# Mutations in a minibinder against leucine dehydrogenase

The target was leucine dehydrogenase from Pseudomonadota.

Target sequence: MSVFSLPDFADHEQVVFCSDDASGLKAIIAVHNSNLGPALGGCRMWHYATEDDAIRDVLRLSRGMTYKSALAGLKLGGGKSVIIGNPRTDKTPALLDAFARALNQLNGRYVAAEDSGTSVADMKYLAERTPHVAGIEDKPSHEAEGMRSGDPSPATAYGTFFGIKAAVKRKLGRDSLDGLRVAIQGVGNVGFDLARQLKEAGAELWVSDIHEENLVRARTELGASALAPEAIYAANVDVFAPCALGAILNDETIPQLHASIVAGAANNQLAEVRHGSALMHRGILYAPDYVINAGGIIDIYHERIGFQRAALLRHVEGIHDTLLEIFERADREARPTGEVADALAEERFKR

Starting binder sequence: SIESIEVEKKSNGLRIRIEFPPDSTFEENRDDTFALFGDELEILSSRLSPELHSYSAKLGKYRLAFEFLLDLKIAVIKIVKLQ

This is the structural model for those sequences.
Amino acid sequence: MSVFSLPDFADHEQVVFCSDDASGLKAIIAVHNSNLGPALGGCRMWHYATEDDAIRDVLRLSRGMTYKSALAGLKLGGGKSVIIGNPRTDKTPALLDAFARALNQLNGRYVAAEDSGTSVADMKYLAERTPHVAGIEDKPSHEAEGMRSGDPSPATAYGTFFGIKAAVKRKLGRDSLDGLRVAIQGVGNVGFDLARQLKEAGAELWVSDIHEENLVRARTELGASALAPEAIYAANVDVFAPCALGAILNDETIPQLHASIVAGAANNQLAEVRHGSALMHRGILYAPDYVINAGGIIDIYHERIGFQRAALLRHVEGIHDTLLEIFERADREARPTGEVADALAEERFKR
Amino acid sequence: SIESIEVEKKSNGLRIRIEFPPDSTFEENRDDTFALFGDELEILSSRLSPELHSYSAKLGKYRLAFEFLLDLKIAVIKIVKLQ
């Protein structure tokens, strides 16, 4: 089978297969595009059922990082790496040493960050052996509480909040969120921080989560109303904010929506591309997930260029104007917002 | 033409941030930055885009990553000692 013939191959600049027999390392690193700068993307570790699954994952995800970086206004291209193996049993110091050597051999064409199966601690270990990693700095949050070990969750929630403001401005003609009704699916770290910001802005909140402790926290600290997970889609609200699971916008859930806006931090919210058209045909404004949730990668970018809190916050706030541009263009062209976002990203990186 | 240098010690290396004057050219800034490391600096690769020029380099047992942000007039250098 040829990598060039795979459906997910999309003019990737470089695909590198790395192995080290002594440590058991088997890794694939993809650089999709570096026109805007070094290809940045997470290092995923997983016991893939087949090597083909790993190749497809690295191709698809590296391309996605190119689009995300372009719309976030970053001087970064898109890349990704996968390590084939069980992160609980196979992730040894020797394996990470071998991976650091592979990163060095790429001479900065790819910069690694954490993803599923790896952690900030793994990135800090790699940083002792290579300069080509990101997401390792302990820094004050914009809320100034404790060390966050490079976790970008606060920046993601901040950007999502400003993205909701843009959607509300476009769809409802309002600058104020006072009295806005918002249903939030998932109130873990990002979803809870988003909920807090919406509450402070005067919004009324409905929340769902599979973990009872998260619901208790949202109810007691924010006065949120809890809903069963299956009931959140039909909530009588203005905004539905998915903040946990992917593929939750599908043939079964879209018809249930009463919200006129979908704007939340979860990755891969559409089950299929055609569901963007389904939302549009229902008159529901959809904020593309990779645009609205970009605060995390913006945070990583500012770590690289020398963190300055005010500059970081202003950059993340820029998600607001990027989404307004997408919404206006989508209306003018009568196209799903996701397609417009992709076109805008291509205009930025394919120059 | 270097306006300021900030150095942060890391457990196995350094992180350096350099600010350049607003009226400086990239070529001057690059040359002045590389001169800080002397004649033994070996450039291994580069990636040049309109707004970011990046270099991978080595100096003895050190591996270096340079990133020049042209519009911001800054450079960030990460230095790691290899063993």
């Amino acid at each position: 089978m040829s990598v060039f013939s795979l459906p997910d191959f999309a003019d990737h600049e470089q695909v590198v297969f790395c192995s080290d027999d002594a440590s058991g390392l088997k890794a694939i690193i993809a650089v999709h595009n570096s026109n805007l700068g070094p290809a940045l993307g997470g290092c995923r570790m997983w016991h893939y059922a087949t090597e083909d699954d790993a190749i497809r994952d690295v191709l698809r995800l590296s391309r996605g990082m190119t689009y995300k970086s372009a719309l976030a206004g970053l001087k970064l291209g898109g890349g990704k790496s996968v390590i084939i193996g069980n992160p609980r049993t196979d992730k040894t110091p020797a394996l990470l040493d071998a991976f650091a050597r592979a990163l060095n051999q790429l001479n900065g064409r790819y910069v690694a960050a954490e993803d599923s199966g790896t952690s900030v601690a793994d990135m800090k270990y790699l940083a002792e052996r290579t300069p080509h990693v990101a997401g390792i700095e302990d820094k004050p949050s914009h809320e100034a509480e404790g060390m966050r070990s490079g976790d970008p969750s606060p920046a993601t929630a901040y950007g999502t909040f400003f993205g909701i403001k843009a959607a509300v401005k476009r769809k409802l003609g309002r600058d104020s969120l006072d009295g806005l009704r918002v249903a939030i699916q998932g109130v873990g770290n990002v979803g809870f921080d988003l909920a807090r910001q919406l509450k402070e802005a005067g919004a009324e909140l409905w929340v769902s989560d599979i973990h009872e402790e998260n619901l208790v926290r949202a109810r007691t600290e924010l006065g949120a109303s809890a809903l069963a997970p299956e009931a959140i889609y039909a909530a009588n609200v203005d905004v539905f904010a998915p903040c946990a699971l992917g593929a939750i916008l599908n043939d079964e859930t879209i018809p249930q929506l009463h919200a006129s806006i979908v704007a939340g931090a979860a990755n891969n919210q559409l089950a299929e591309v055609r569901h963007g058209s389904a939302l549009m045909h229902r008159g529901i404004l959809y904020a593309p997930d990779y645009v609205i949730n970009a605060g995390g990668i913006i945070d990583i970018y500012h770590e690289r260029i020398g963190f300055q809190r005010a500059a970081l916050l202003r950059h993340v706030e820029g998600i607001h104007d990027t989404l307004l541009e997408i919404f206006e263009r989508a209306d003018r062209e009568a196209r799903p917002t996701g397609e417009v976002a992709d076109a805008l990203a291509e205009e930025r990186f394919k120059r | 033409s270097i306006e300021s240098i900030e150095v942060e010690k890391k457990s196995n290396g350094l992180r350096i941030r350099i600010e350049f004057p607003p009226d400086s050219t990239f070529e001057e800034n690059r040359d002045d930055t590389f001169a800080l490391f002397g004649d033994e600096l070996e450039i291994l690769s580069s990636r040049l885009s309109p707004e970011l020029h990046s270099y991978s380099a080595k100096l003895g047992k050190y591996r270096l990553a340079f990133e020049f942000l042209l519009d911001l007039k800054i450079a960030v250098i990460k230095i790691v000692k290899l063993q």

All structures, and all effects of mutations on binding, were computed rather than measured.

## Ala65 to Val and Glu67 to Arg

Mutating binder Ala65 to Val and Glu67 to Arg reduced predicted binding relative to the starting design. Ala65 had rested against target Pro131, and Glu67 had formed a salt bridge with target Arg304. The candidate could not be placed reliably, but two facing arginines would probably repel each other.

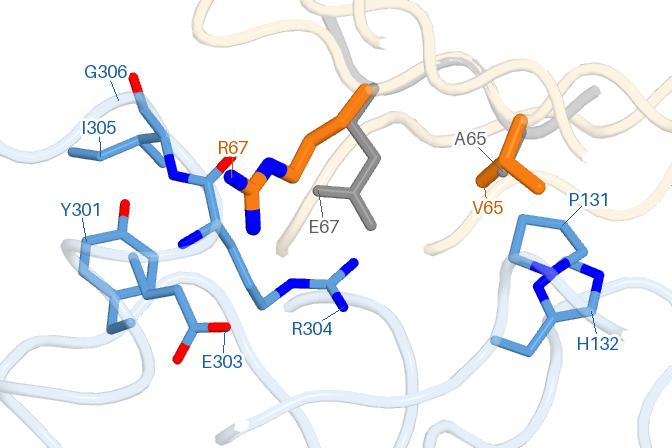
Glu67 to Arg and Ala65 to Val, overlaid on the earlier pose near target Pro131 and Arg304, with old side chains gray, new ones orange and target residues blue. Dashes in these pictures mark polar contacts in a single prediction; the description keeps to bonds found in a majority of the models.

## Leu44 to Ile and Glu67 to Val

Predicted binding was also reduced by Leu44 to Ile with Glu67 to Val. Binder Leu44 had only grazed target Asn107, so losing the charge opposite target Arg304 seemed the likelier cause, although no dependable pose confirmed this.

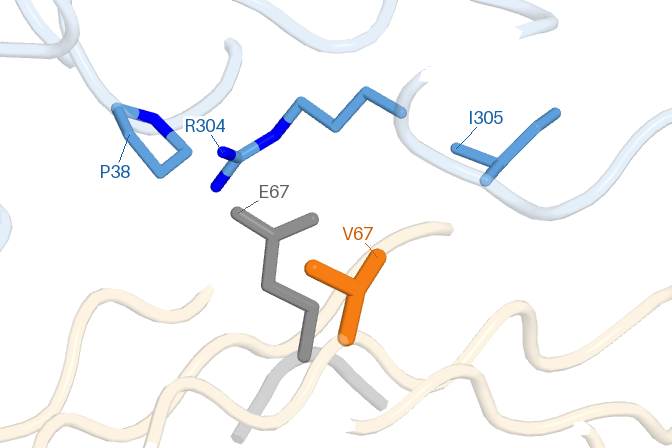
Glu67 to Val near target Pro38, Arg304 and Ile305.

## Glu67 to Arg and Leu69 to Phe

Pairing Glu67 to Arg with Leu69 to Phe reduced predicted binding. Binder Leu69 had lain against target Lys75 and Ile305. The new contacts were uncertain, and any effect of the aromatic ring was inseparable from the charge reversal beside target Arg304.

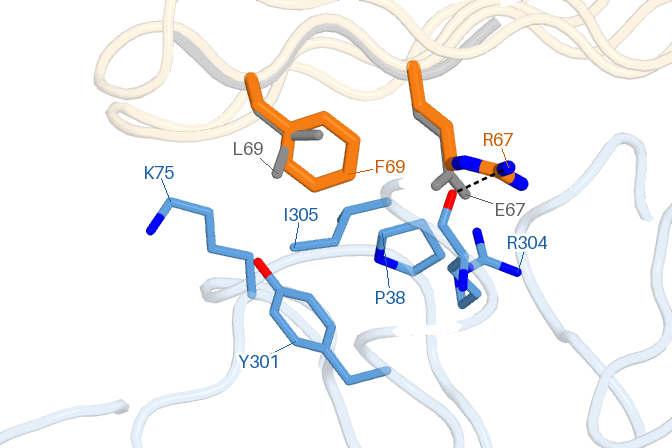
Leu69 to Phe and Glu67 to Arg near target Lys75, Arg304 and Ile305.

## Asn12 to Arg and Val80 to Asp

Asn12 to Arg with Val80 to Asp reduced predicted binding and left the pose unresolved. Binder Asn12 had hydrogen-bonded to the backbone of target Glu128, while Val80 had covered target Glu128 through Pro131. A carboxylate may have been costly in that packed site.

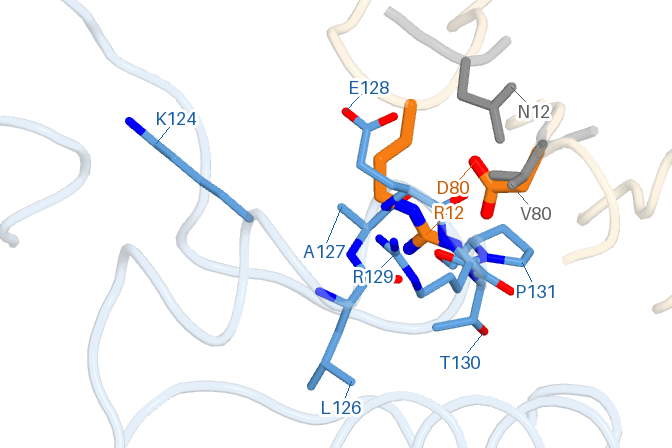
Val80 to Asp and Asn12 to Arg, overlaid on the earlier pose near target Glu128 and Pro131.

## Ser49 to Asp and Glu67 to Pro

With Ser49 to Asp and Glu67 to Pro, predicted binding was reduced, and no reliable complex emerged. Binder Ser49 had only brushed target Asn35 and Leu36. Proline could not pair with target Arg304 and, lacking a backbone amide hydrogen, may also have disturbed the binder's strand.

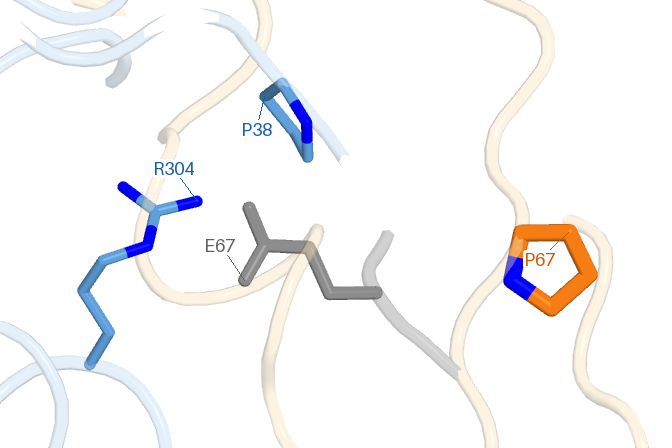
Glu67 to Pro, overlaid on the earlier pose near target Pro38 and Arg304.

## Glu51 to Pro and Val76 to Leu

Changing Glu51 to Pro and Val76 to Leu reduced predicted binding. Binder Glu51 had made a salt bridge from its loop to target Lys75, and Val76 had fitted against target Arg304 and Ile305. Without a trustworthy pose, lost charge and added bulk both remained possible causes.

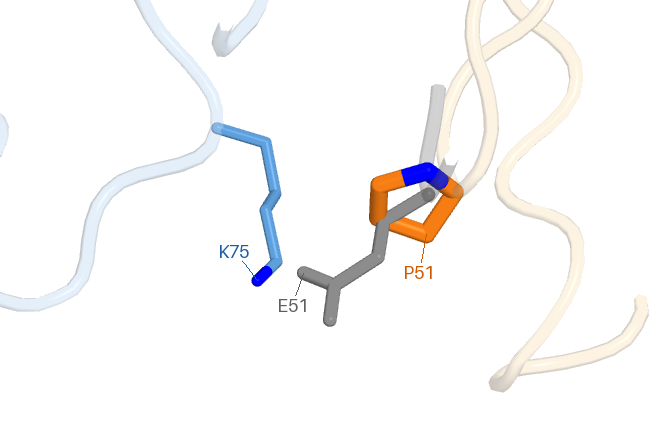
Glu51 to Pro beside target Lys75.

## Glu51 to Phe and Val76 to Met

Glu51 to Phe with Val76 to Met likewise reduced predicted binding and left the placement uncertain. This candidate again removed an acid beside target Lys75 and lengthened the side chain facing target Ile305, so it did not distinguish the two explanations.

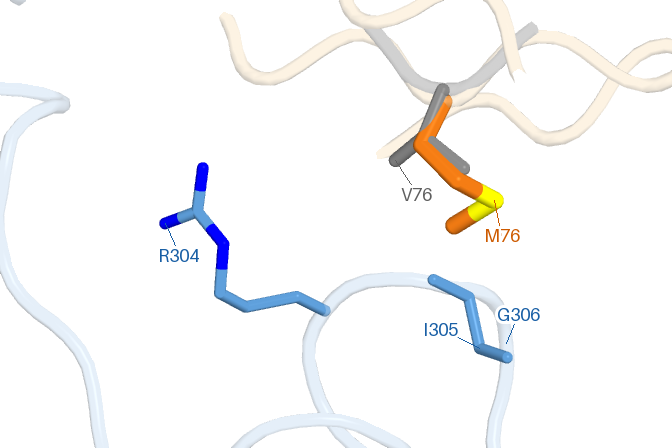
Val76 to Met near target Arg304, Ile305 and Gly306.

## Ile74 to Lys and Leu82 to Trp

The candidate carrying Ile74 to Lys and Leu82 to Trp showed reduced predicted binding and no credible pose. Binder Ile74 had scarcely reached target Ile305, and Leu82 had skimmed target Asn104 and Arg129. These marginal contacts did not explain the result.

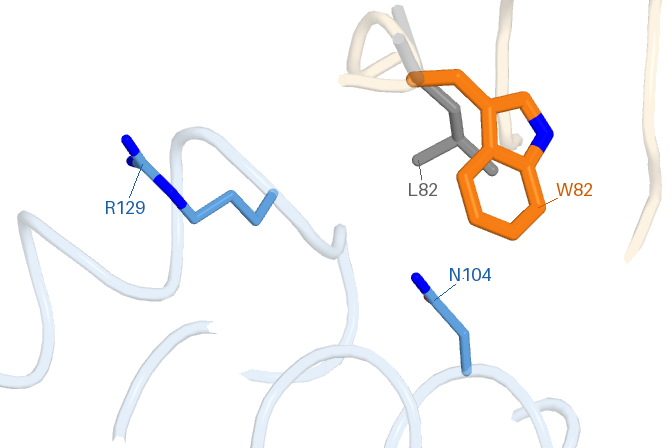
Leu82 to Trp near target Asn104 and Arg129.

## Asn12 to Tyr and Leu69 to Asp

Asn12 to Tyr with Leu69 to Asp greatly improved predicted binding over the starting design. From its loop, binder Tyr12 spread across target Ala127, Glu128 and Ile136 and hydrogen-bonded to target Glu137, whereas asparagine had engaged only Glu128. Binder Asp69 gave up leucine's contact with target Ile305 but formed a salt bridge with target Lys75, which also switched from binder Glu51 to Asp71. Broader packing and charge pairing may both have helped. This candidate became the best design so far.

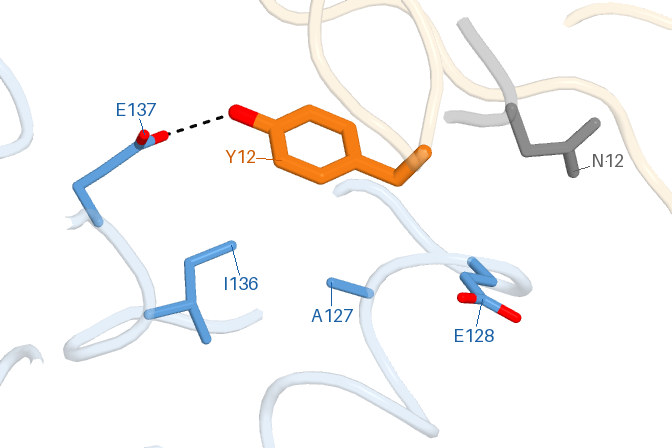
Asn12 to Tyr near target Ala127, Glu128, Ile136 and Glu137.

## Arg47 to Phe and Leu52 to Val

Predicted binding was essentially unchanged by Arg47 to Phe and Leu52 to Val. Binder Phe47 exchanged hydrogen bonds to target Ser34 and Asn35 for added packing against target Pro38 and Arg109. Binder Val52 kept contact with target Lys75 and also reached Pro38. Gains and losses apparently balanced, and neither mutation was kept.

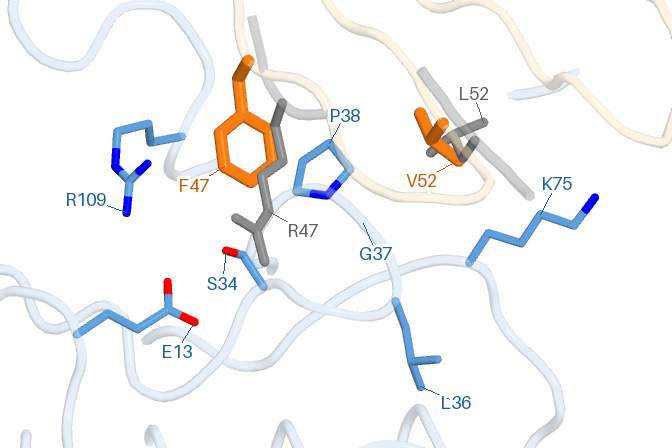
Arg47 to Phe and Leu52 to Val near target Ser34, Pro38, Lys75 and Arg109.

## Glu51 to Asp and Lys78 to Glu

Glu51 to Asp combined with Lys78 to Glu reduced predicted binding. Binder Asp51 still touched target Lys75, but Glu78 lost lysine's hydrogen bond to the backbone of target Val133, presumably because a carboxylate cannot donate one. The pose shifted, breaking the salt bridge between binder Lys10 and target Glu137.

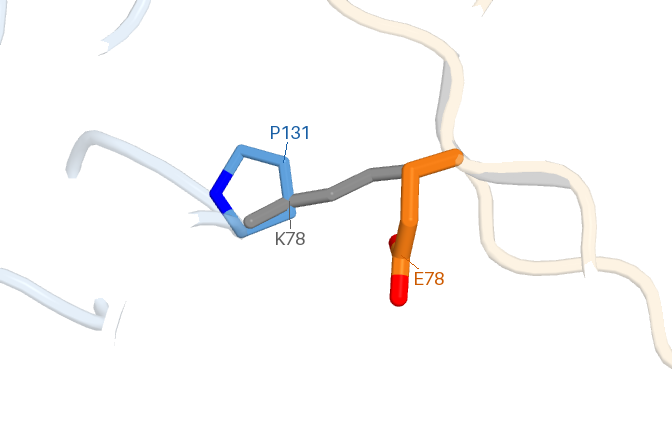
Lys78 to Glu beside target Pro131, with the old binder overlaid on the new pose.

## Arg17 to Leu and Ser49 to Tyr

Predicted binding improved with Arg17 to Leu and Ser49 to Tyr, and both were carried forward. Binder Tyr49 replaced serine's hydrogen bonds to the target backbone with packing along target Ser34, Leu36, Gly37 and Pro38. Binder Leu17 lost arginine's hydrogen bond to the backbone of target Ile305. Covering the target loop may have supplied the gain, although neither mutation was tested alone.

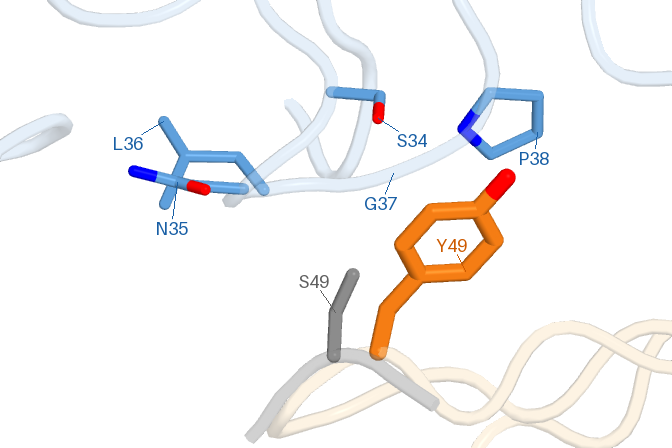
Ser49 to Tyr along target Ser34 through Pro38.

## Tyr49 to Gly and Ser56 to Ala

Relative to the new best design so far, Tyr49 to Gly with Ser56 to Ala reduced predicted binding. Binder Ala56 touched target Asn107 as serine had, whereas Gly49 only grazed target Asn35. The ring's packing went largely unreplaced, which may explain the decline.

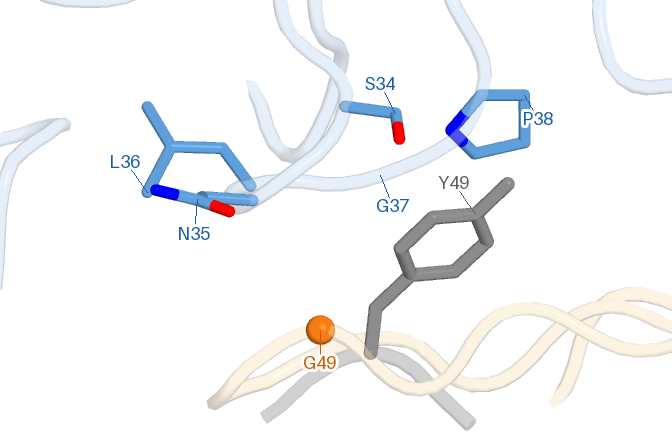
Tyr49 to Gly along target Ser34 through Pro38.

## Tyr12 to His and Leu52 to Asp

Tyr12 to His with Leu52 to Asp sharply reduced predicted binding, and the complex could not be modelled reliably. Histidine may have covered target Ala127, Glu128 and Ile136 less well than tyrosine. Aspartate also introduced charge where binder Leu52 had offered a nonpolar surface to target Pro38 and Lys75.

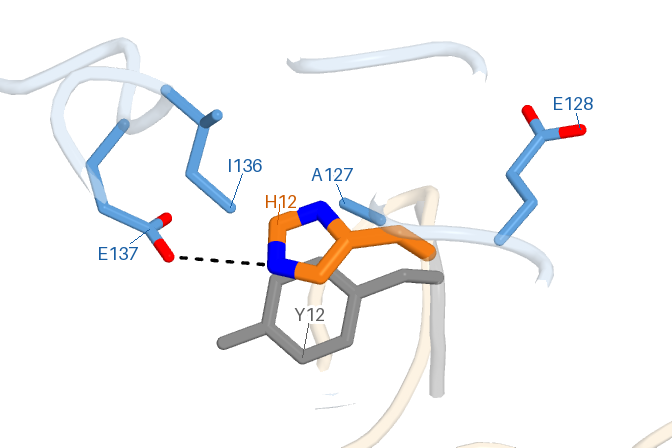
Tyr12 to His near target Ala127, Glu128, Ile136 and Glu137.

## Arg47 to Val and Tyr49 to Gly

Arg47 to Val with Tyr49 to Gly improved predicted binding, giving a new best design so far. Binder Val47 removed a positive charge beside target Arg109 and nestled against that residue and target Gly37 and Pro38. Glycine again surrendered the ring's contacts, but now binder Pro50 met target Leu36 and binder Ser54 met target Pro38. The effect of glycine thus seemed to depend on the accompanying mutation.

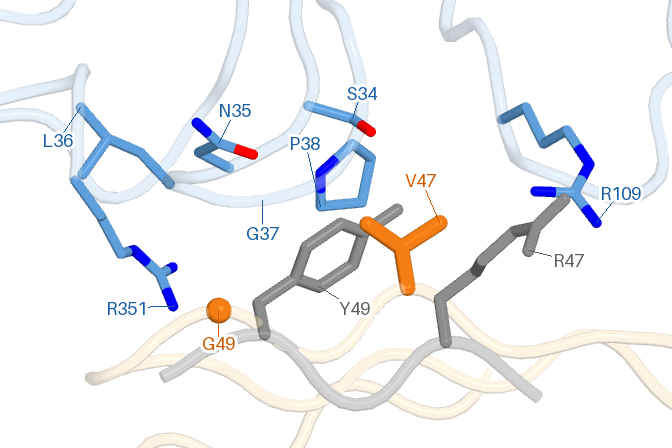
Arg47 to Val and Tyr49 to Gly near target Leu36, Gly37, Pro38 and Arg109.

## Ser56 to Asn and Asp69 to Glu

Predicted binding was reduced by Ser56 to Asn and Asp69 to Glu. Both kept their earlier contacts, while binder Asn56 also reached target His132 and Glu69 hydrogen-bonded to target Tyr301. However, binder Asp71 lost its salt bridge to target Lys75, which perhaps outweighed these additions.

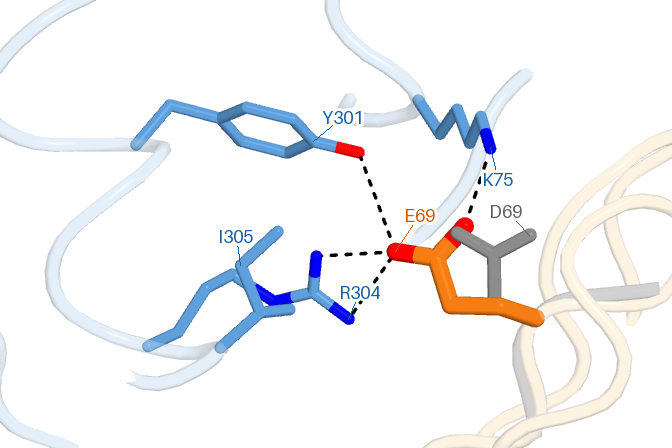
Asp69 to Glu near target Lys75 and Tyr301.

## Leu52 to Glu and Ser54 to Asp

Leu52 to Glu with Ser54 to Asp greatly reduced predicted binding. The positions still touched target Lys75 and Pro38, respectively, and both gained salt bridges to target Arg304, so contacts alone did not explain the loss. Stripping water from two neighbouring carboxylates may have cost more than those bridges returned.

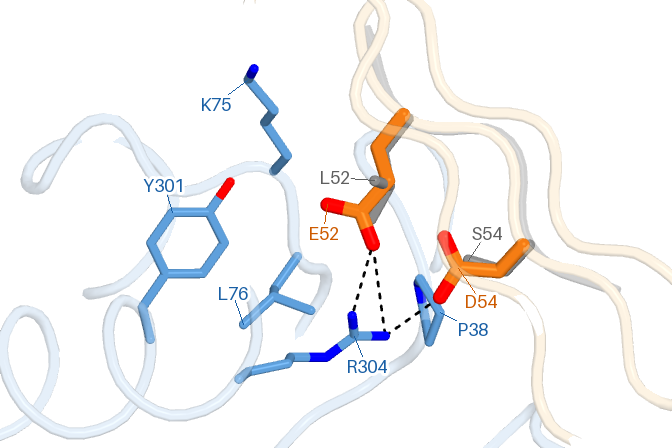
Leu52 to Glu and Ser54 to Asp near target Pro38, Lys75 and Arg304.

## The best design and what the predictions favored

The best design overall combined Asn12 to Tyr, Arg17 to Leu, Arg47 to Val, Ser49 to Gly and Leu69 to Asp. Its predicted binding was greatly improved over the start, and its interface was modelled with confidence.

Final binder sequence: SIESIEVEKKSYGLRILIEFPPDSTFEENRDDTFALFGDELEILSSVLGPELHSYSAKLGKYRLAFEFDLDLKIAVIKIVKLQ

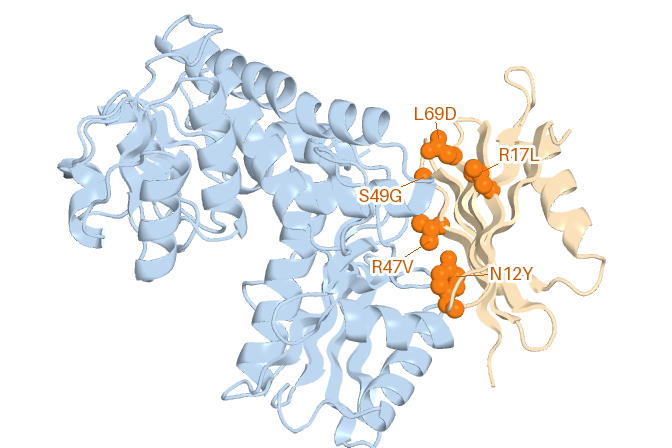
The final complex, with the target pale blue, the binder pale orange and side chains that differ from the start as orange spheres.

The predictions favored precisely placed charges on the binder: Glu67 opposite target Arg304, Asp69 and Asp71 around target Lys75, and Lys10 beside target Glu137. Binder Ser45, Arg63 and Lys78 supplied hydrogen bonds to the target backbone.

For packing, they favored tyrosine at binder position 12 against target Ala127, Glu128 and Ile136, and compact, nonpolar Val47, accompanied by Gly49, against target Gly37, Pro38 and Arg109. Binder Leu52, Ala65, Val76 and Val80 provided further nonpolar contact.

They disfavored candidates that replaced binder Glu67, enlarged Val76, lengthened Asp69, or put acids at positions 52, 54, 78 or 80, even when new salt bridges formed. Because every candidate carried two mutations, each single-position preference remained an inference.